Side-chain replacements in a minibinder against a LuxR family regulator

A methionine stands out on one helix of the target, a LuxR family transcriptional regulator from Rhodopseudomonas. Its flexible, nonpolar side chain lies among leucines, alanines and a proline, and aromatic rings from a 66-residue helical minibinder gather around it. All structures and binding outcomes described here are computed predictions, not measurements.

Target sequence: MPIHDSAAVASDLSRPATPAAFAEAAMLSLRPVFGASRAVLSDRQRGRPGEMHFVNWPSWCQAHYCAEVRARDPIRSWLDREASENGVTRLSELLPATRRAALPRETLLADSGAGFVLIMALREQNRIVGALSLVRDAGHGDFDERDRGLALALLPLLEMAYHGVIARGAATVPLFAGNDPLHALTPRERQVAALAAAGHPNKSIARMLDASPWTIKNHMRAVLDKTGTRNRTELSALIGSQRETARPG

Starting binder sequence: MSEEEARREFEEYYFKRLAKEFRKQLRKNGYKKRLSDEEIRRLFQLFVKEGLRAFFEDLDDVLRES

Predicted complex (target, then binder):
């Protein structure tokens, strides 16, 4: 195992700070085990569907999923009703026989080249707090019973890791708080975060930092991912609370 | 309860679940080797310290030898 690559990868995999970072680390670790090429992490921390983090997908896929697939996604129904009893399922198990027989063509987001899905419900006691979906390309077979069993066996580790992510993302949870939530930001990312929190649009930030608007958009994505915030409003609140907690009192 | 005690209870909860489920699934999938509590705890601690990739590398070696 190459020392440079192993050290960087091990650091990312053991202590992800955000749901997005968790999804990336999990995909990296689980790819060779499951033959999966892509992943989706669905956040459900508030007891209801939240943000989704797409790993290794074409950039158009999230908007398309939300617009065309989400209302009829059987995975969401399974998470709402059945996943607390069974922590793992496959898309093929959730479809009527005619649609199952038409896999991979009738899969979710088929235009992306995706084929088969293995879903792991991440639980905190009796609550579903997230879901990790591993996706195999259409040219490969479905996940089999060995894959399903291994996913069940690994579920406690993934749940433990994700619980740690939730705790670090909740700035008001002192048991797992203790690190600067901005610690993972590069100096440039900190500049972008500060200006965004002050209300500057990306175009203005680009001018201020002598960068392209595309560069600022990429930095903002990294900032939101690394801070565990879903949008600029949450980022602004995080940075404001950071300064409030620094005062005695 | 101290922060360290809380962390220890948190980890022990997940270790017990891992030990139970991992033995169950290995048996169901035809592995004849029975992992001891000590072996599973070593794998668990490796995951905590090094991550999932290190966990699989050690596990693969253990299962291959059986």
């Amino acid at each position: 195992m190459p020392i440079h690559d192993s050290a960087a990868v091990a650091s990312d995999l053991s202590r992800p700070a955000t749901p997005a970072a968790f999804a990336e680390a999990a995909m990296l670790s689980l790819r060779p085990v499951f033959g999966a090429s892509r992943a989706v992490l669905s956040d459900r921390q508030r007891g209801r569907p939240g943000e989704m983090h797409f790993v290794n997908w074409p950039s158009w896929c999230q908007a398309h999923y939300c617009a065309e697939v989400r209302a009829r996604d059987p995975i969401r129904s399974w998470l709402d009703r059945e996943a607390s009893e069974n922590g793992v399922t496959r898309l093929s198990e959730l479809l009527p026989a005619t649609r199952r027989a038409a896999l991979p063509r009738e899969t979710l987001l088929a235009d992306s080249g995706a084929g088969f899905v293995l879903i792991m419900a991440l639980r905190e006691q009796n609550r579903i707090v997230g879901a990790l979906s591993l996706v195999r390309d259409a040219g490969h077979g479905d996940f089999d019973e060995r894959d399903r069993g291994l996913a069940l066996a690994l579920l406690p580790l993934l749940e433990m890791a994700y619980h740690g992510v939730i705790a670090r993302g909740a700035a008001t949870v002192p048991l797992f708080a203790g690190n600067d939530p901005l610690h993972a930001l590069t100096p440039r990312e900190r500049q972008v975060a500060a200006l965004a929190a002050a209300g500057h649009p990306n175009k203005s930030i680009a001018r201020m930092l002598d960068a392209s608007p595309w560069t600022i958009k990429n930095h903002m994505r990294a900032v939101l991912d690394k801070t565990g915030t879903r949008n600029r409003t949450e980022l602004s609140a995080l940075i404001g609370s950071q300064r409030e907690t620094a005062r005695p009192g | 309860m101290s922060e360290e005690e809380a962390r220890r209870e948190f980890e022990e909860y997940y270790f017990k679940r891992l030990a139970k489920e991992f033995r169950k699934q290995l048996r169901k999938n035809g592995y004849k080797k029975r992992l001891s509590d000590e072996e599973i705890r070593r794998l668990f601690q490796l995951f905590v310290k090094e991550g999932l990739r290190a966990f699989f590398e050690d596990l693969d070696d253990v299962l291959r030898e059986s």

That methionine is M160. In the starting complex it is met by F10 and Y14 from the binder's first helix and by F44 and F47 from the second. The rest of the first helix follows the target from E159 toward R146, while the third helix lays L52, F55 and F56 against target S29, L30, V33, L154 and L157. Each candidate is made from the best design so far, called the baseline, and is compared with it. The starting binder is the first baseline.

1. The E50Y variant's predicted affinity for the target decreases sharply. E50, on the binder's second helix, only grazes target S14, yet with tyrosine there the binder has no reliable placement. The replacement removes a negative charge and adds a bulky ring, but so faint an original contact does not explain the size of the loss.

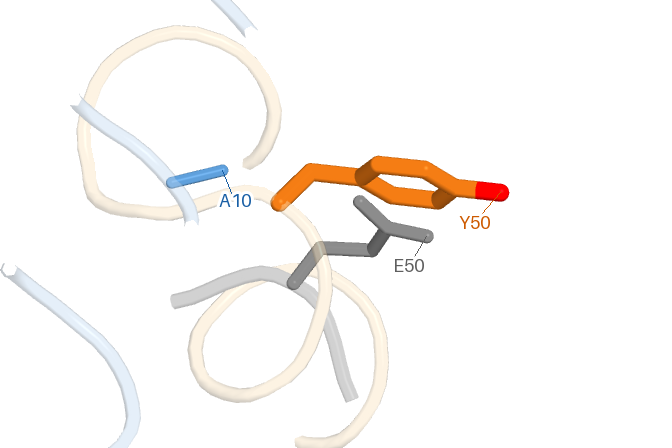
E50Y laid onto the baseline pose, with the old side chain in gray, the new one in orange and target A10 in blue. Each close-up shows one of several predicted models, with close polar atoms joined by dashes; the text follows the consensus of the predictions, so the two can differ.

2. When F47V is introduced into the baseline, predicted binding is greatly weakened. F47 reaches from the second helix to target L157, M160 and A161, a nonpolar patch well suited to a phenyl ring. The variant has no well-defined pose. Valine is probably too short to cover the patch, and its branching near the backbone also suits a helix poorly.

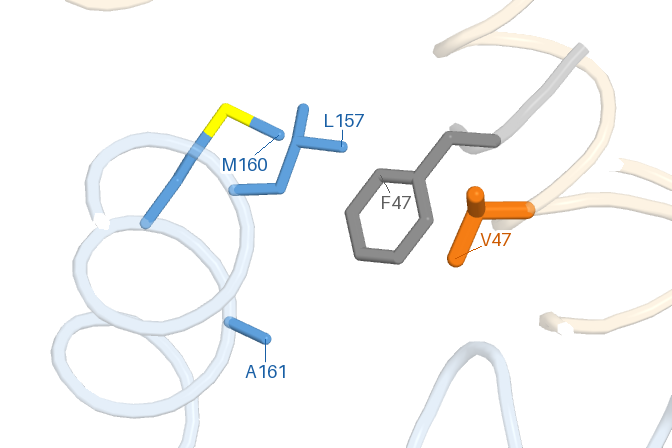
F47V superimposed on the baseline pose, beside target L157, M160 and A161.

3. What is modeled in this case is F10R, and it appears to impair binding severely. F10, on the first helix, rests against target M160 and H163. With arginine in its place, the complex cannot be modeled with confidence. A plausible reading is that this baseline relies on the ring's nonpolar contact, which a flexible, charged side chain does not supply.

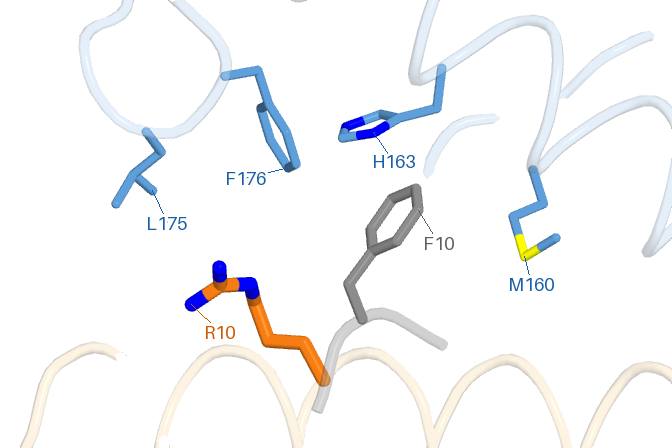
F10R laid onto the baseline pose, with target M160, H163, L175 and F176.

4. In the prediction, R17V appears to compromise binding badly. R17, on the first helix, lies against target P156 and forms a salt bridge with E159, although it also sits near the like charge of target R123. Valine can make no such bridge, and the variant's placement is uncertain. The arginine's favorable contacts seem to outweigh any repulsion.

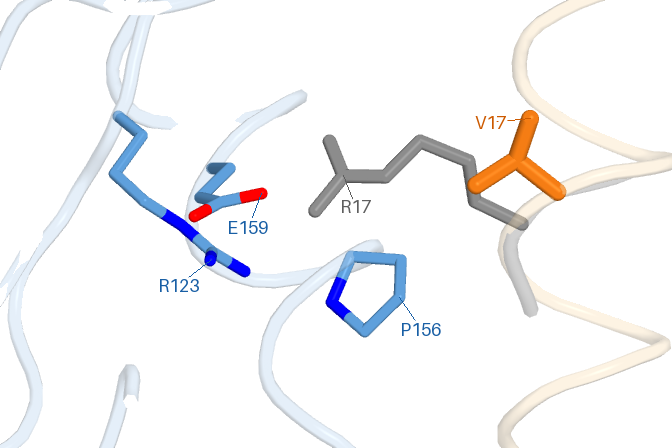
R17V on the baseline pose, with target R123, P156 and E159.

5. Predicted affinity after F55L stands below that of the baseline. F55, on the third helix, fits against target L154 and L157, whereas leucine only brushes them. Both side chains are hydrophobic, so the loss more likely reflects size and shape, with the ring filling space that leucine leaves open.

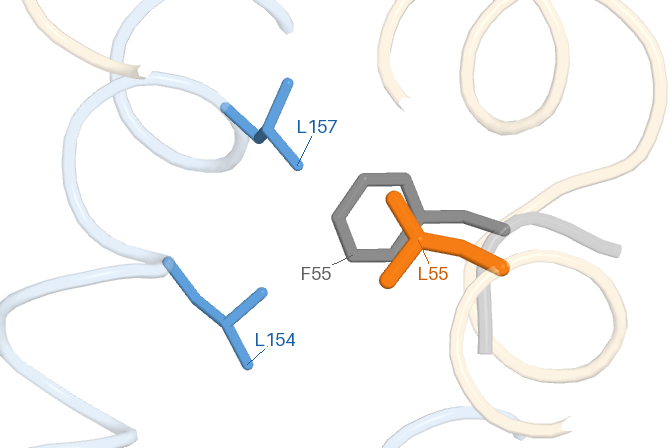
F55L next to target L154 and L157.

6. With F47L and E57K on the binder, computed binding is far down against the baseline. F47 had covered target L157, M160 and A161, while E57, on the third helix, had no persistent partner. No dependable pose emerges for the variant. Loss of the ring would fit the result for F47V, but the accompanying charge reversal prevents a firm attribution.

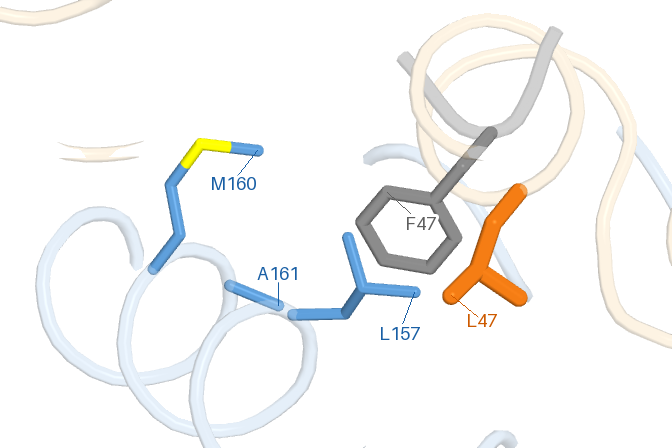
F47L laid onto the baseline pose, facing target L157, M160 and A161.

7. The K49S variant's modeled affinity falls steeply. K49, on the second helix, makes only glancing contact with target S14. Exchanging its long, positive side chain for a short, neutral one leaves the binder's position unresolved. Serine may make the helix less stable, but the contacts themselves offer no explanation.

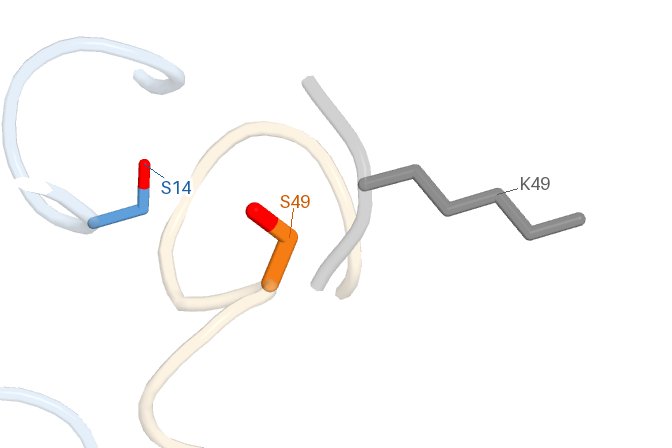
K49S near target S14.

8. When Y14D and V48T are introduced together, predicted binding is weakened. Y14, on the first helix, had spread across target P156, E159 and M160, but aspartate holds no lasting contact. The binder adopts a different pose, in which second-helix T48 meets target R15; V48 had only skimmed S14 and M160. Replacing a ring with an acid near target E159 is a plausible cost, although neither replacement is tested alone.

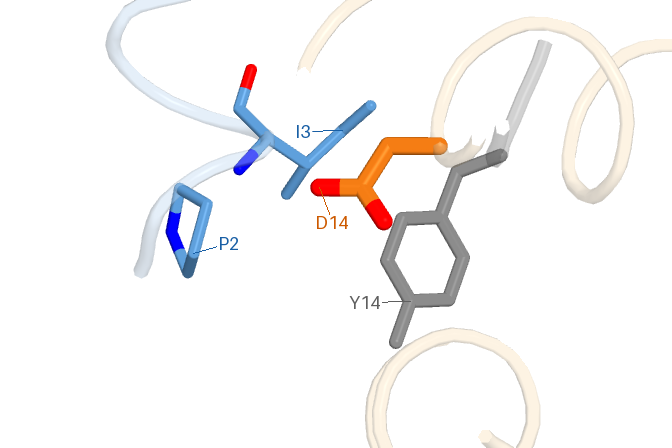
Y14D with the earlier binder laid onto the new pose, near target P2 and I3.

9. Modeled next is R17H, which appears to impair binding greatly. As with valine, no trustworthy pose is found. Histidine is polar, but it is shorter than arginine and mostly uncharged at neutral pH. Both results suggest that position 17 needs the length to lie along target P156 and the charge to pair with E159.

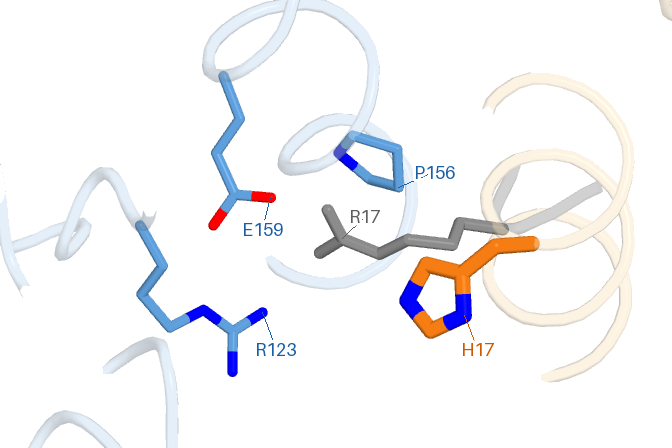
R17H superimposed on the baseline pose, with target R123, P156 and E159.

10. By the calculation, E21Y with G51W appears to compromise binding severely. E21, on the first helix, had rested on target A153, and G51, in the loop before the third helix, had lightly touched target S14. The variant cannot be placed reliably. Either large ring might crowd the interface, and losing glycine might strain the turn, but these effects cannot be separated.

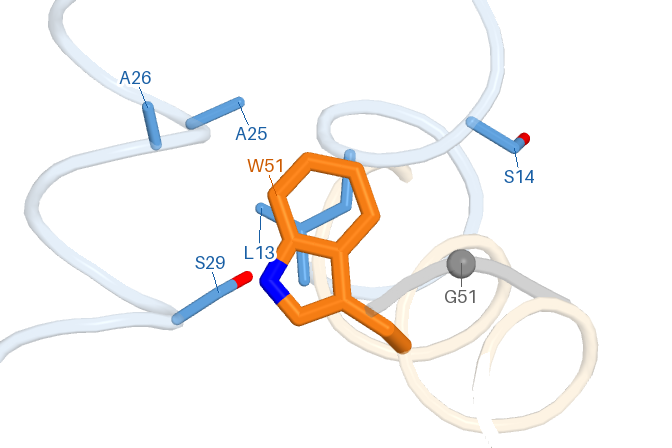
G51W laid onto the baseline pose, among target L13, S14, A25, A26 and S29.

11. Expected affinity after E21I stands far below that of the baseline. Isoleucine might seem a natural partner for the nonpolar target A153, yet the variant has no clear binding arrangement. Both candidates that remove E21 fare poorly, perhaps because this spot suits a flexible, polar side chain. The contact with alanine does not settle the matter.

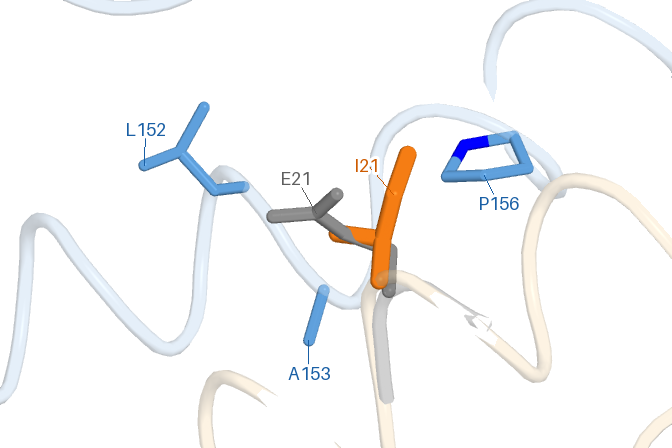
E21I on the baseline pose, beside target L152, A153 and P156.

12. With Y14W on the binder, predicted binding is down against the baseline. Tryptophan keeps the tyrosine's contacts with target P156, E159 and M160 and also reaches H163. Its bulk or its lack of a hydroxyl may matter, but the contacts do not account for the decline. Touching more of the target need not mean fitting it better, and the starting binder remains the baseline.

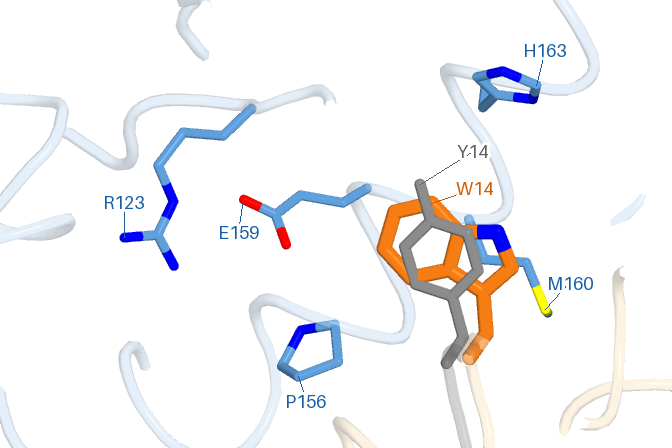
Y14W with target R123, P156, E159, M160 and H163.

13. The R53D variant's predicted affinity increases. R53, on the third helix, had only grazed target L28 and S29. The pose shifts, and aspartate lies against target F176 and forms a hydrogen bond to the backbone of G178. Binder L52 gains packing and a backbone-to-backbone hydrogen bond with target L175, while binder F47 exchanges target M160 for V173. A short hydrogen-bond acceptor may let this target loop approach more closely than arginine does. R53D is carried forward.

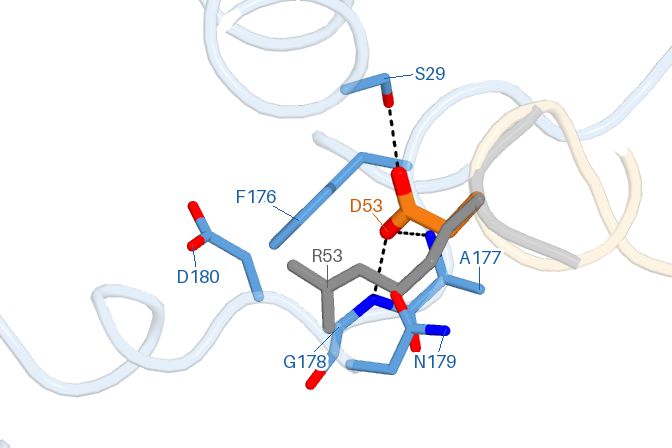
R53D with the earlier binder laid onto the new pose, showing target S29 and F176 through D180.

14. When F22L is introduced into the new baseline, modeled binding is improved. F22, on the first helix, had pressed against target A153, which leucine scarcely reaches. The pose shifts again, returning binder F47 from target V173 to M160. Binder E11 loses its contact with M160, and L52 loses its backbone hydrogen bond to target L175. The smaller side chain may let the binder settle better over the central patch. F22L joins R53D in the baseline.

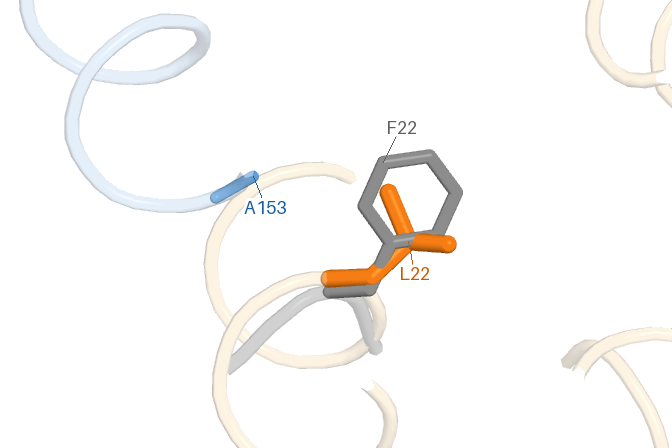
F22L beside target A153, with the earlier binder laid onto the new pose.

15. This candidate combines N29M and E50Y, and the pair is predicted to enhance binding. N29, on the first helix, had met target R146; methionine keeps that contact and extends to G149 and L150, a surface suited to a long nonpolar chain. E50 had no stable partner in this baseline, and in the shifted pose Y50 brushes target A177, D180, L182 and H183. E50Y alone was strongly unfavorable in the starting binder, so its effect may depend on context, or methionine may outweigh its cost. Neither can be credited separately, and both are carried forward.

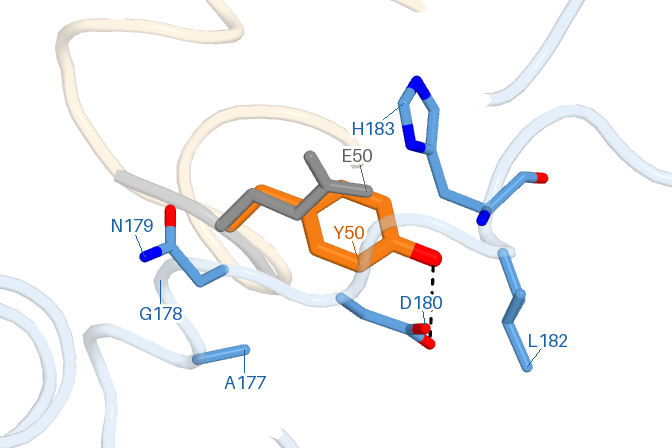
E50Y with the earlier binder laid onto the new pose, near target A177 through D180, L182 and H183.

16. In the prediction, L46H appears to be neutral. Neither leucine nor histidine at this second-helix position keeps in contact with the target, which probably explains why a more polar side chain is tolerated. The baseline retains L46.

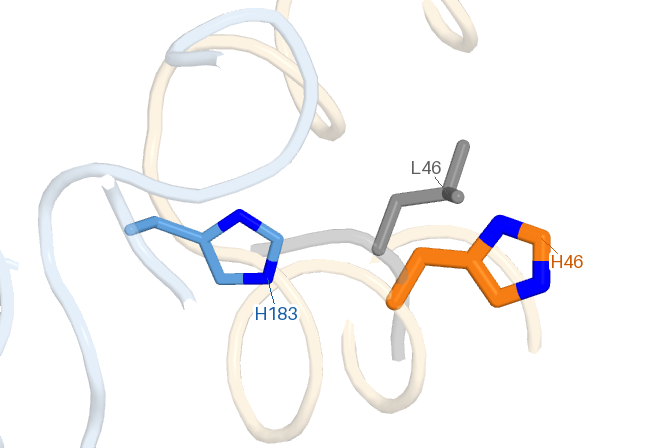
L46H with target H183.

17. Computed affinity after F10R stands about level with that of the baseline. The ring's contacts with target M160 and H163 disappear, and arginine comes near the like charge of target R168. Elsewhere, binder E57 gains contact with target H219. The same replacement was very costly in the starting binder, so the intervening changes may have made the interface less dependent on F10. It is not adopted.

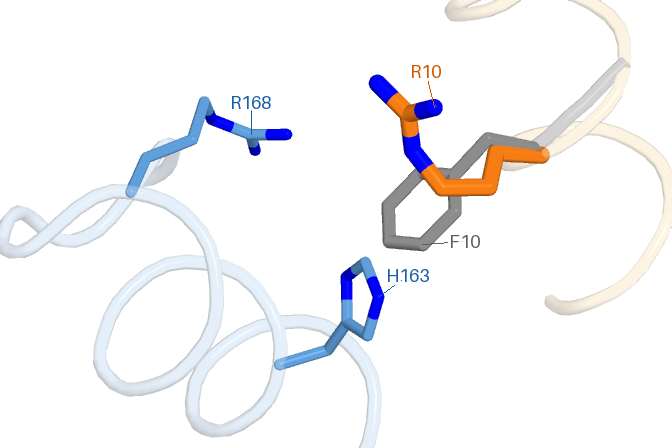
F10R near target H163 and R168, with the earlier binder laid onto the new pose.

18. With F44I on the binder, predicted binding is down against the baseline. F44, on the second helix, had spanned target L157 and M160. Isoleucine keeps M160 but trades L157 for F176. As the pose shifts, binder D53 loses the hydrogen bond it makes to target S29 in this baseline, and binder F56 parts from target L30. The ring may therefore help seat the third helix as well as the second, and F44 stays.

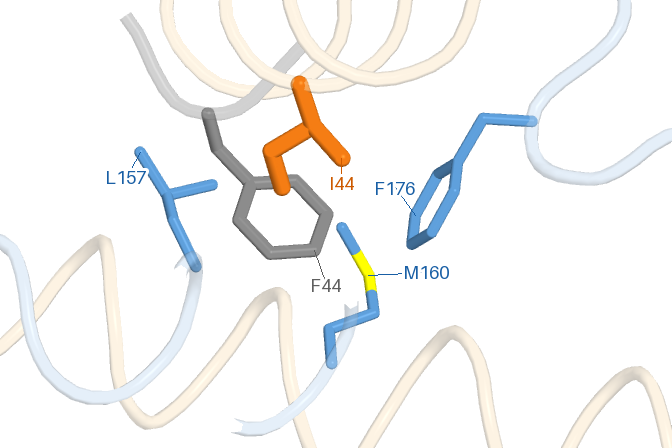
F44I with target L157, M160 and F176.

The best design of the series is candidate 15, which carries F22L, N29M, E50Y and R53D. Its predicted binding is far better than that of the starting binder, and its interface is modeled with confidence.

Final binder sequence: MSEEEARREFEEYYFKRLAKELRKQLRKMGYKKRLSDEEIRRLFQLFVKYGLDAFFEDLDDVLRES

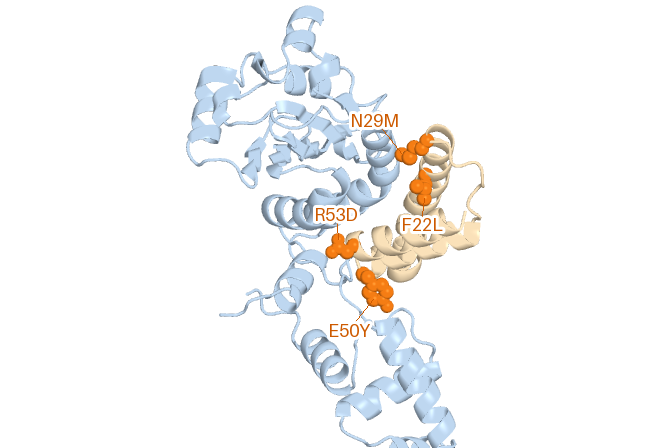
The whole final complex, with the target in pale blue, the binder in pale orange and the side chains that differ from the start as orange spheres.

The predictions favor a binder that covers the target's nonpolar stretch around L154, L157 and M160 with aromatic rings. Phenylalanine is preferred at binder positions 44, 47 and 55 over the smaller aliphatic residues tried, and tyrosine is preferred to tryptophan at 14. Beside this patch, position 17 favors arginine, paired with target E159, and position 21 is best left as glutamate. Binder F10 also meets target M160, though it matters less in the final design. Binder L18, Q25, L52 and F56 complete the interface, but their preferences are untested.

Around that core, the predictions favor leucine over phenylalanine at binder position 22, opposite target A153, and aspartate over arginine at 53, where it finally bonds to target S29. Methionine at 29 and tyrosine at 50 are supported only as a pair. The changes to avoid are shrinking the central rings, removing the salt bridge, and placing isoleucine at 21 or serine at 49, as well as adding large rings at 21 and 51 together. Because a replacement can fare differently as the interface changes, each preference is best supported in the baseline where it is modeled.